The starting design is a 120-residue nanobody set against an ABM domain-containing protein from Bacteroidales. Its CDR1 loop lies on a target helix, CDR2 meets the loop that follows, and CDR3 runs along a strand. All structures and binding outcomes here are computational estimates, and none has been measured.

Target sequence: MEKKTIVARAEVLPGKEQEFISKAEPLIQGTRAEEGNISYNLYQNPSNPTAFIFYEEYKDQNAISVHAASAHFQAFGKAIEGLLASELVIESF

Starting binder sequence: QGQLVESGGGLVQPGGSLRLSCADAGSFFRYVPLGWYRQAPGKERELVARISFKGSTNYADFVKGRFTISRDNAKSTLYLQMNSLKPEDTAMYYCAKIFSPGDSRDFVYWGQGTRVTVSA

A model of the two together, with the target as the first chain:
């Protein structure tokens, strides 16, 4: 099994950027506490402040599955209701 | 992520109708495109219909107006209404949450499938 890097892209509605950042904090803290998580960071595009990425590193594929099933991941999905302008996109590298 | 459950498949005569349902017990249902795929024995899994986050629909050419995809975000349920069924529609039908961009299947989450058989 080998390290996995994930980039998740989110586009928020104009004016919802700070709410999105605030809602992401429990997700970030919960994910960093997962045994299989190596790193988890949220970045905002300075030239397009509605555009965000999560840059994530995990020990293996099982760690990603554990994250996707976690309470903090599920809670984040509900908490951001109404904040997104477009579809979430997830890629691995 | 194995929390998509399809139902509504069965045996039907040519020209008949079926309505497939897919319930999602997971999260992010309303924030990603959803799709129905099918796989006949000995064939590759292929897209039947896709519906975007905002409700725009896209159908494979073989559908030819016979199927309608829809989503109910409040119930976290995806539907496929299949009319004028033909024997060549016989396949296992899979519901999908599509996180991957374009045609990538790296982050497509599947249900277990529901069987549709169209025969006289």
């Amino acid at each position: 099994m080998e390290k996995k890097t994930i980039v998740a892209r989110a586009e928020v509605l104009p004016g919802k950027e700070q709410e999105f950042i605030s809602k992401a904090e429990p997700l970030i803290q919960g994910t960093r506490a997962e045994e299989g998580n190596i790193s988890y960071n949220l970045y905002q595009n300075p030239s397009n402040p509605t555009a965000f990425i999560f840059y994530e590193e995990y020990k293996d594929q099982n760690a990603i599955s554990v994250h996707a099933a976690s309470a903090h991941f599920q809670a984040f999905g509900k908490a951001i209701e109404g904040l997104l302008a477009s579809e979430l996109v997830i890629e691995s590298f | 992520q194995g929390q998509l459950v399809e139902s509504g498949g069965g045996l039907v005569q040519p020209g008949g109708s079926l309505r497939l349902s897919c319930a999602d017990a997971g999260s992010f249902f309303r924030y990603v495109p959803l799709g129905w795929y099918r796989q006949a024995p000995g064939k590759e899994r292929e897209l039947v219909a896709r519906i975007s986050f905002k409700g725009s629909t896209n159908y494979a050419d073989f559908v030819k107006g016979r199927f309608t995809i829809s989503r109910d975000n409040a119930k976290s349920t995806l539907y496929l209404q299949m009319n004028s069924l033909k024997p060549e529609d016989t396949a296992m039908y899979y519901c999908a949450k599509i996180f991957s961009p374009g045609d990538s299947r790296d982050f497509v989450y599947w249900g277990q499938g529901t069987r549709v058989t169209v025969s006289a």

Numbering is sequential along each chain and follows no antibody scheme. In CDR1, the binder's Ser27 hydrogen-bonds to the target's Gln74, Phe28 rests among target Phe73, Phe76, Gly77 and Leu88, and Arg30 forms a salt bridge with target Glu81. Binder Tyr31 and Phe99 make backbone-to-backbone hydrogen bonds with target Leu88 and Ile90, respectively. Phe53 in CDR2 covers target Ser86 and Glu87, while Pro101 and Phe107 in CDR3 lie against the strand.

## Positions 28 and 31

What happens with leucine in place of the binder's Phe28 and asparagine in place of Tyr31?

The mutant is predicted to bind worse, so the starting design remains the parent sequence, the best so far and the base for further swaps. Phe28 fills a hydrophobic patch, and Tyr31 lies against target Ile80, Glu81, Leu84 and Leu88. Smaller side chains probably cover these surfaces less well, but the mutant cannot be placed reliably and neither swap can be singled out.

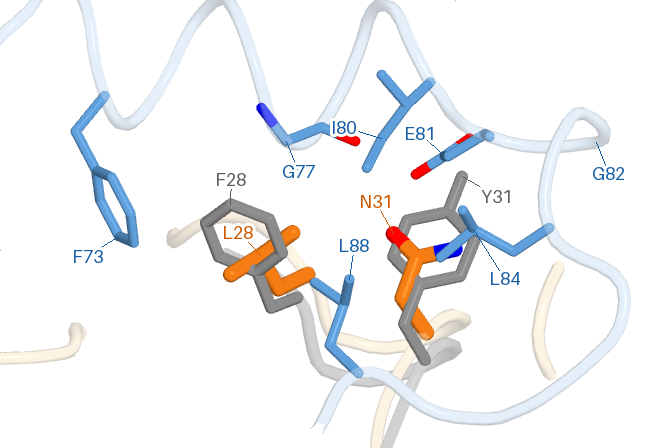
Leucine in place of Phe28 and asparagine in place of Tyr31, with old side chains gray, new ones orange, and target residues including Phe73, Ile80 and Leu88 blue. These views use one predicted model apiece and draw its polar contacts as dashes; only those that persist from model to model count as bonds in the text.

## Positions 27 and 30

How does the binder fare with aspartate in place of Ser27 and tyrosine in place of Arg30?

The calculation disfavors this pair. In the parent sequence, Ser27 bonds to target Gln74 and Arg30 pairs with target Glu81. The new contacts are uncertain, but removing a positive charge and adding a negative one may suit this acidic neighborhood poorly.

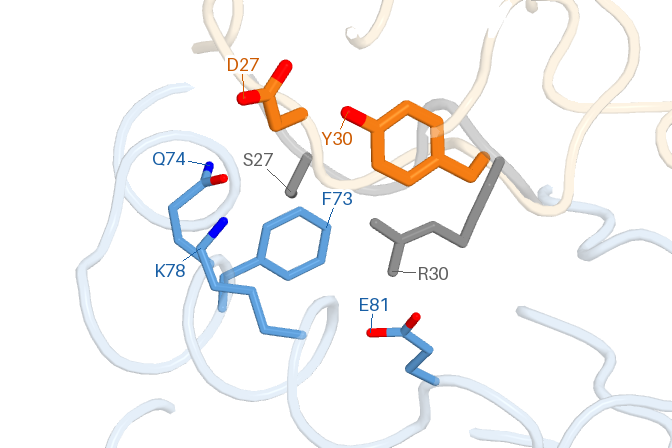
Aspartate in place of Ser27 and tyrosine in place of Arg30, laid onto the parent's pose beside target Gln74, Lys78 and Glu81.

## Positions 53 and 99

What follows from valine in place of Phe53 together with methionine in place of Phe99?

Binding is predicted to be worse. The original residues lie against target Ser86 and Glu87 and against target Ile90, respectively. Losing both rings could loosen two parts of the interface, though there is no dependable model of the mutant to confirm it.

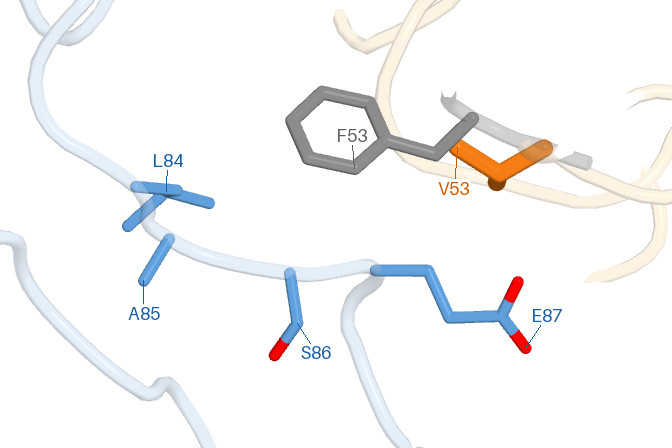
Valine in place of Phe53, beside the target loop from Leu84 to Glu87.

## Position 27

Does asparagine in place of Ser27 make a difference?

Predicted binding is about the same, and the parent sequence is kept. Asparagine still touches target Gln74 but lacks the hydrogen bonds that Ser27 makes to it. Those bonds may be worth little overall, as is common where water competes for polar groups.

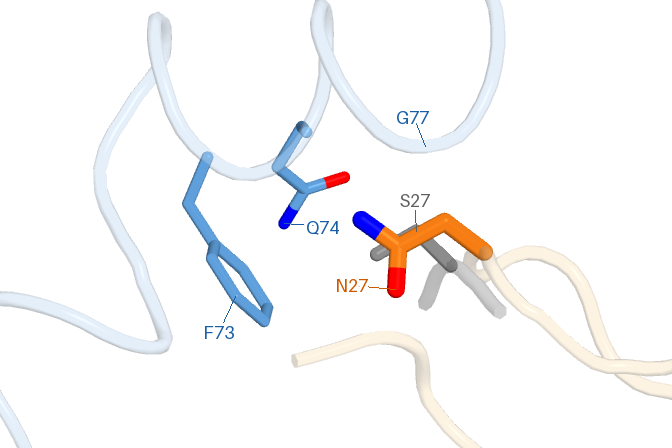
Asparagine in place of Ser27, near target Phe73, Gln74 and Gly77.

## Position 53

What is the effect of methionine in place of Phe53?

This mutant is predicted to bind better and becomes the parent sequence. Both residues pack against target Ser86 and Glu87 and hydrogen-bond to Glu87 through their backbone, so the contacts do not explain the gain. A flexible chain may simply follow the loop's shape more easily than a rigid ring.

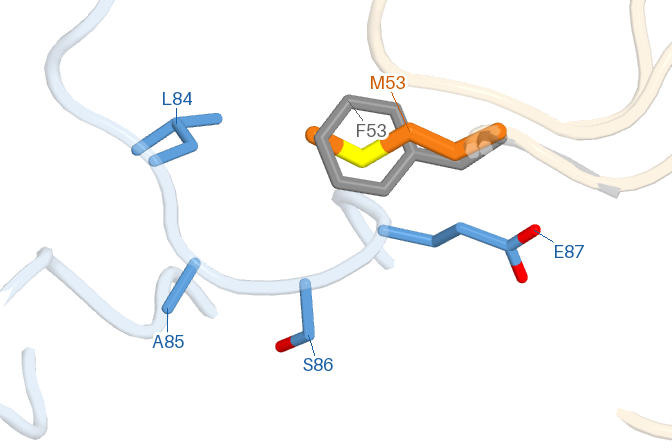
Methionine in place of Phe53, with target Leu84, Ala85, Ser86 and Glu87.

## Position 28

How does asparagine in place of Phe28 compare with the parent sequence?

It is computed to be highly unfavorable. In the parent, the ring nestles among target Phe73, Phe76, Gly77, Ile80 and Leu88. No trustworthy arrangement emerges for the mutant, but a small amide would be expected to leave this nonpolar patch underfilled and find few hydrogen-bond partners there.

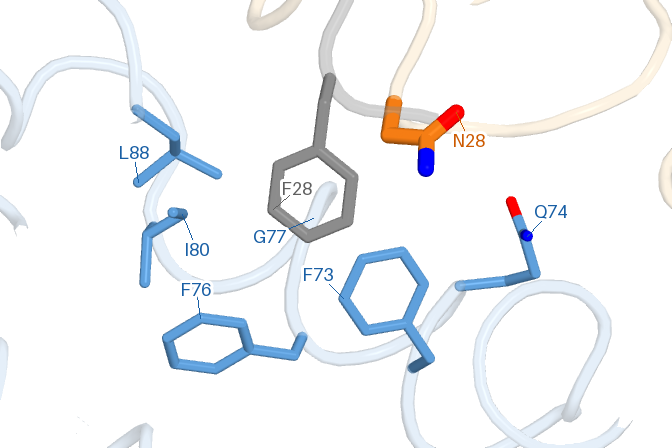
Asparagine in place of Phe28, among target Phe73, Phe76, Ile80 and Leu88.

## Position 100

What does threonine in place of Ser100 do in CDR3?

The swap is disfavored by the calculation. Serine only grazes target Ile90, whereas threonine hydrogen-bonds to that residue's backbone, so the contacts alone do not account for the loss. Perhaps the branched side chain strains the binder's loop by more than the bond repays.

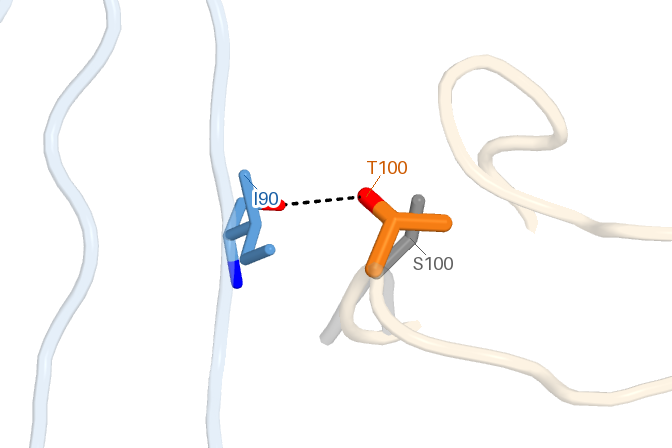
Threonine in place of Ser100, next to target Ile90.

## Positions 52 and 100

What if the binder has aspartate in place of Ser52 and tyrosine in place of Ser100?

It is predicted to bind far worse. The serines make only glancing contact, Ser52 with target Glu87 and Ser100 with target Ile90, and the mutant's placement is unresolved. Aspartate could repel Glu87, tyrosine could crowd the strand, or both could contribute.

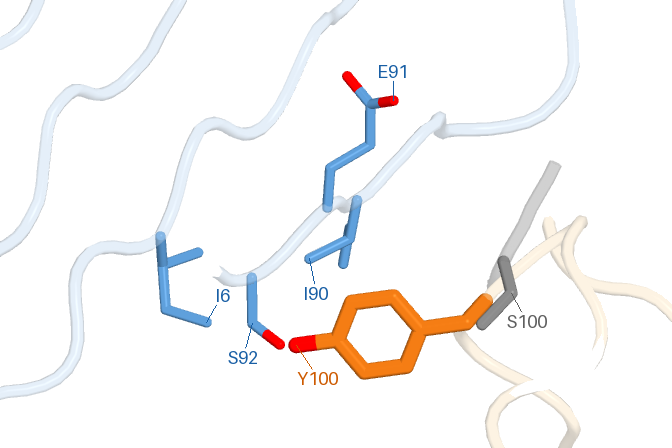
Tyrosine in place of Ser100, near target Ile6, Ile90, Glu91 and Ser92.

## Positions 30 and 107

How do tyrosine in place of Arg30 and serine in place of Phe107 perform together?

The calculation strongly disfavors them. Arg30 supplies the salt bridge to target Glu81, while Phe107 spreads over target Ile6, Ile90, Glu91 and Ser92. Tyrosine lacks the charge and serine the surface to reproduce these contacts. That is a plausible cause, although the new geometry is uncertain and neither swap is tested alone.

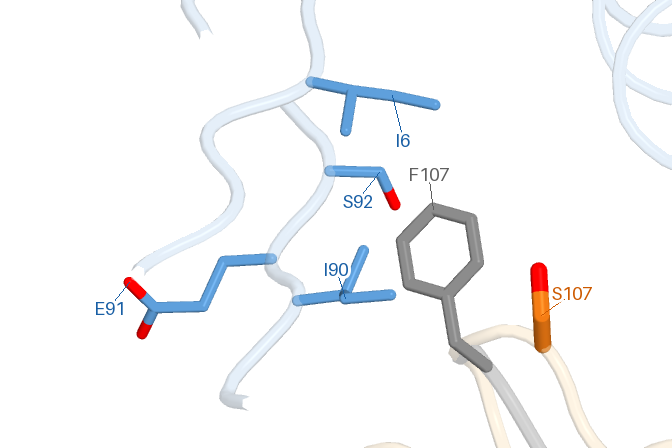
Serine in place of Phe107, facing target Ile6, Ile90, Glu91 and Ser92.

## Position 28 again

What comes of valine in place of Phe28?

Much worse binding is predicted, with no reliable picture of the complex. Valine is hydrophobic but probably too short to span target Phe73, Phe76 and Leu88 as the ring does. Taken with the asparagine result, this suggests that the site needs size and shape as well as nonpolar character.

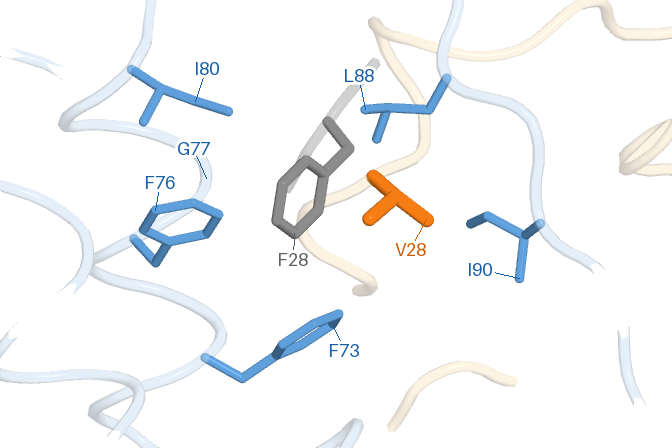
Valine in place of Phe28, among target Phe73, Phe76, Ile80 and Leu88.

## Positions 53 and 108

What is the outcome with phenylalanine in place of Met53 and alanine in place of Val108?

The pair is computed to be very unfavorable. Met53 sits against target Ser86 and Glu87, where phenylalanine has already fared less well, while Val108 has no consistent target contact. Valine might support the shape of CDR3, but without a credible pose for the mutant the size of the loss is unexplained.

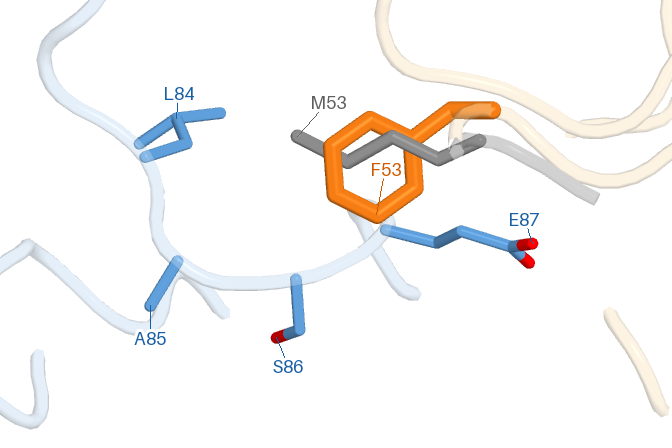
Phenylalanine in place of Met53, beside target Leu84 through Glu87.

## Positions 100 and 101

How does the binder respond to methionine in place of Ser100 and valine in place of Pro101?

This mutant is predicted to bind far worse. Ser100 hardly meets target Ile90, but Pro101 rests on target Val89 and Glu91. Because proline also restricts the backbone, its loss may unsettle the loop, and methionine may be too bulky next door. The new contacts cannot be assigned with confidence.

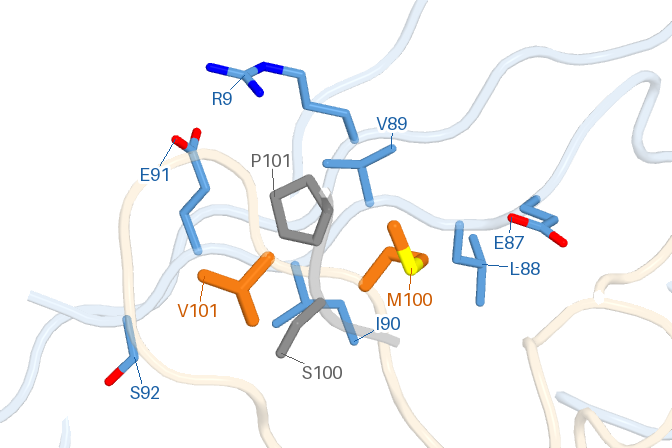
Methionine in place of Ser100 and valine in place of Pro101, near target Arg9 and Glu87 through Ser92.

## Positions 31 and 107

What happens with valine in place of Tyr31 and tyrosine in place of Phe107?

The calculation favors this mutant, and both swaps pass into the parent sequence. Valine gives up Tyr31's packing against target Glu81 and its hydrogen bonds, by this stage to the backbone of target Ile80 and Gly82. It keeps the contact with target Leu84 and the backbone pairing with Leu88.

Tyr107 touches the same target residues as Phe107, and binder Ser27 gains contact with target Lys78. The side-chain bonds of Tyr31 thus appear dispensable, though the gain cannot be credited to either swap alone.

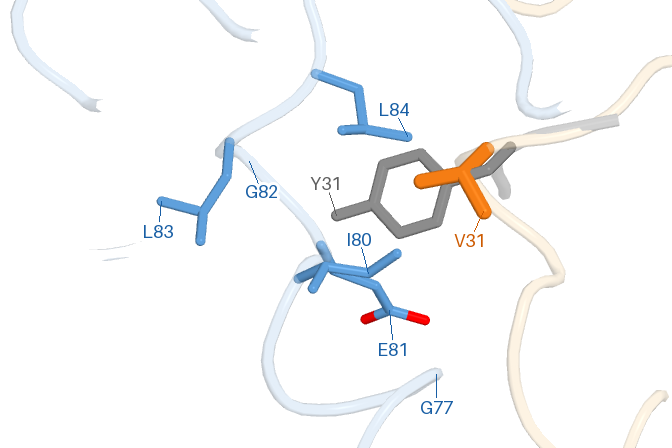
Valine in place of Tyr31, near target Ile80, Glu81, Gly82 and Leu84.

## Positions 31 and 52

What do isoleucine in place of Val31 and arginine in place of Ser52 do together?

They are computed to be favorable, and both are carried forward. Isoleucine retains valine's contacts and also reaches target Ile80 and Glu81. Where serine only brushes target Glu87, arginine lies against it and forms a salt bridge. Fuller packing and complementary charge could each help, evidently enough to offset binder Phe28 losing touch with target Phe76.

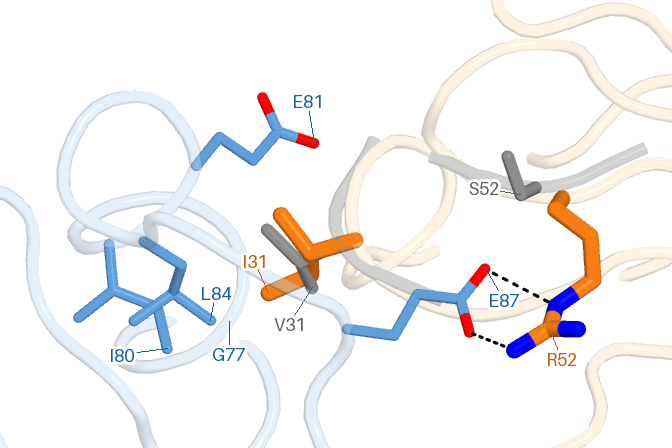
Isoleucine in place of Val31 and arginine in place of Ser52, with target Ile80, Glu81, Leu84 and Glu87.

## Position 99

How does methionine in place of Phe99 fare on its own?

Predicted binding is far worse. Methionine preserves both the backbone hydrogen bond and the packing with target Ile90, but loses the ring's contact with target Leu88. A broad aromatic face bridging these two hydrophobic residues seems to matter even when the backbone pairing survives.

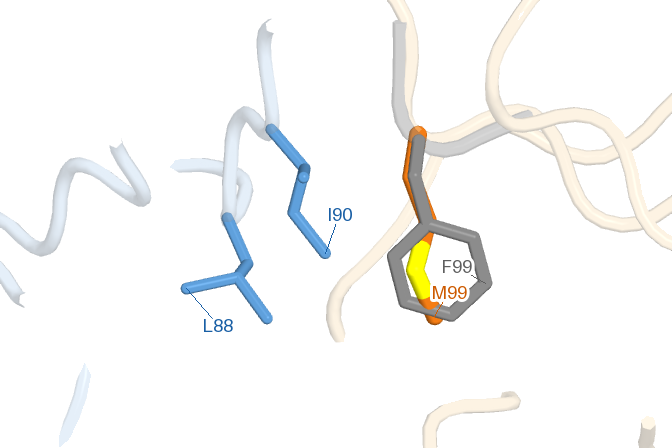
Methionine in place of Phe99, beside target Leu88 and Ile90.

## Position 53 again

What is the effect of arginine in place of Met53?

The mutant is predicted to bind worse. Arginine keeps the contacts with target Glu87, trades packing on target Ser86 for Leu84, and adds hydrogen bonds to the backbones of both. These contacts do not readily explain the loss, although the bonds may fail to repay the cost of stripping water from a charged group next to binder Arg52.

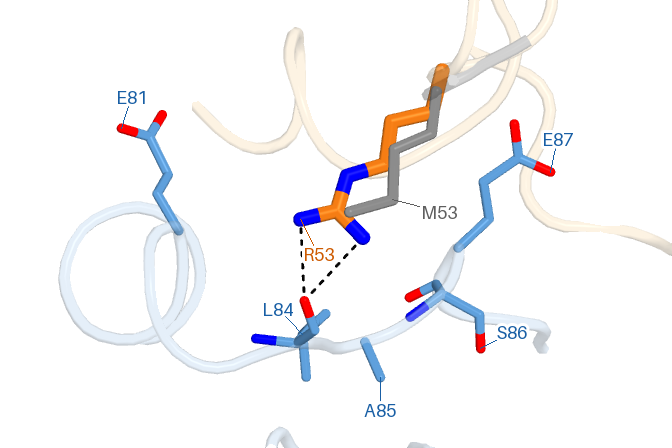
Arginine in place of Met53, near target Leu84, Ser86 and Glu87.

## Positions 26 and 52

What follows from serine in place of Gly26 and tyrosine in place of Arg52?

This combination is strongly disfavored by the calculation. Gly26's backbone hydrogen bond to target Lys78 disappears, and serine merely skims target Gln74. Tyrosine still leans on target Glu87 but cannot form the salt bridge, and binder Phe99 loses contact with target Leu88. Any of these losses could contribute.

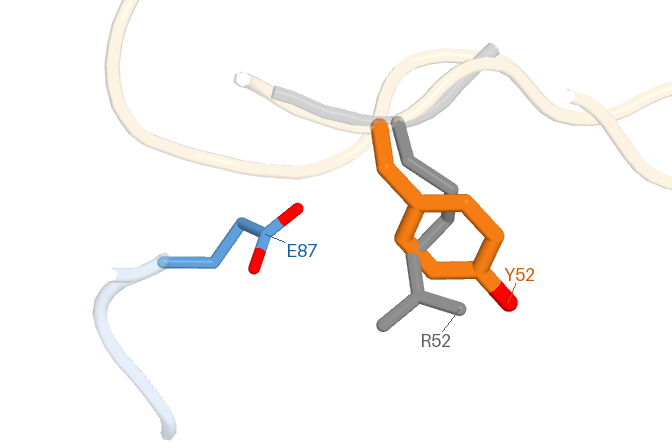
Tyrosine in place of Arg52, next to target Glu87.

## Positions 31 and 53

How does the binder do with leucine in place of Ile31 and phenylalanine in place of Met53?

The pair is computed to be unfavorable, so the parent sequence stands. Leucine gains target Gly77 and Leu88 while leaving Glu81, and phenylalanine adds target Leu84 and Ala85. Elsewhere, binder Arg52 stops packing against target Glu87, and binder Phe99 against target Leu88. The added local contacts may come at the expense of more useful ones nearby.

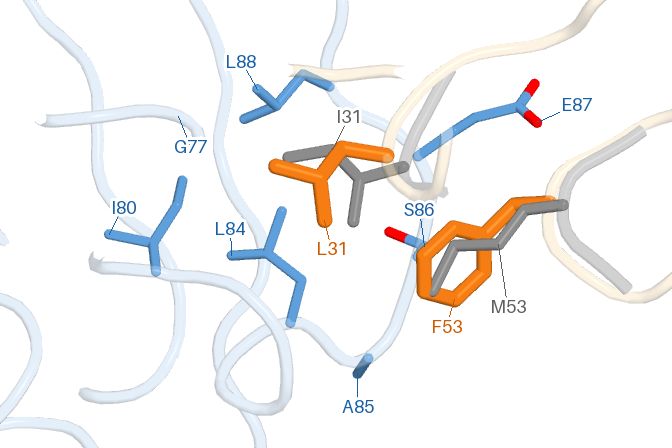
Leucine in place of Ile31 and phenylalanine in place of Met53, with target Gly77, Ile80 and Leu84 through Leu88.

## The best design and what the target wants

The best design has isoleucine in place of Tyr31, arginine in place of Ser52, methionine in place of Phe53 and tyrosine in place of Phe107. It is predicted to bind far better than the starting design, and its interface is modelled with confidence.

Final binder sequence: QGQLVESGGGLVQPGGSLRLSCADAGSFFRIVPLGWYRQAPGKERELVARIRMKGSTNYADFVKGRFTISRDNAKSTLYLQMNSLKPEDTAMYYCAKIFSPGDSRDYVYWGQGTRVTVSA

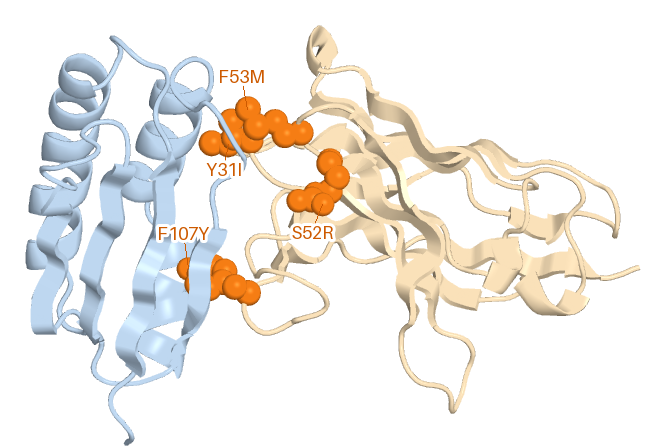
The whole final complex, with the target pale blue, the binder pale orange and the side chains that differ from the start as orange spheres.

The predictions favor phenylalanine at binder positions 28 and 99, the first against target Phe73, Gly77 and Leu88 and the second across target Leu88 and Ile90. Single swaps at either site carry large computed penalties. Backbone hydrogen bonds from binder positions 31 and 99 to target Leu88 and Ile90 accompany this hydrophobic core, and methionine is the preferred residue among those tried at 53.

On the less direct evidence of paired swaps, the predictions also favor a branched hydrophobic isoleucine at binder position 31, arginines at 30 and 52 facing target Glu81 and Glu87, glycine at 26, proline at 101 and an aromatic ring at 107. They argue against shrinking the aromatic anchors, enlarging Ser100, or bringing negative charge toward the target's glutamates. Extra contacts alone do not ensure better predicted binding, especially when existing packing is lost.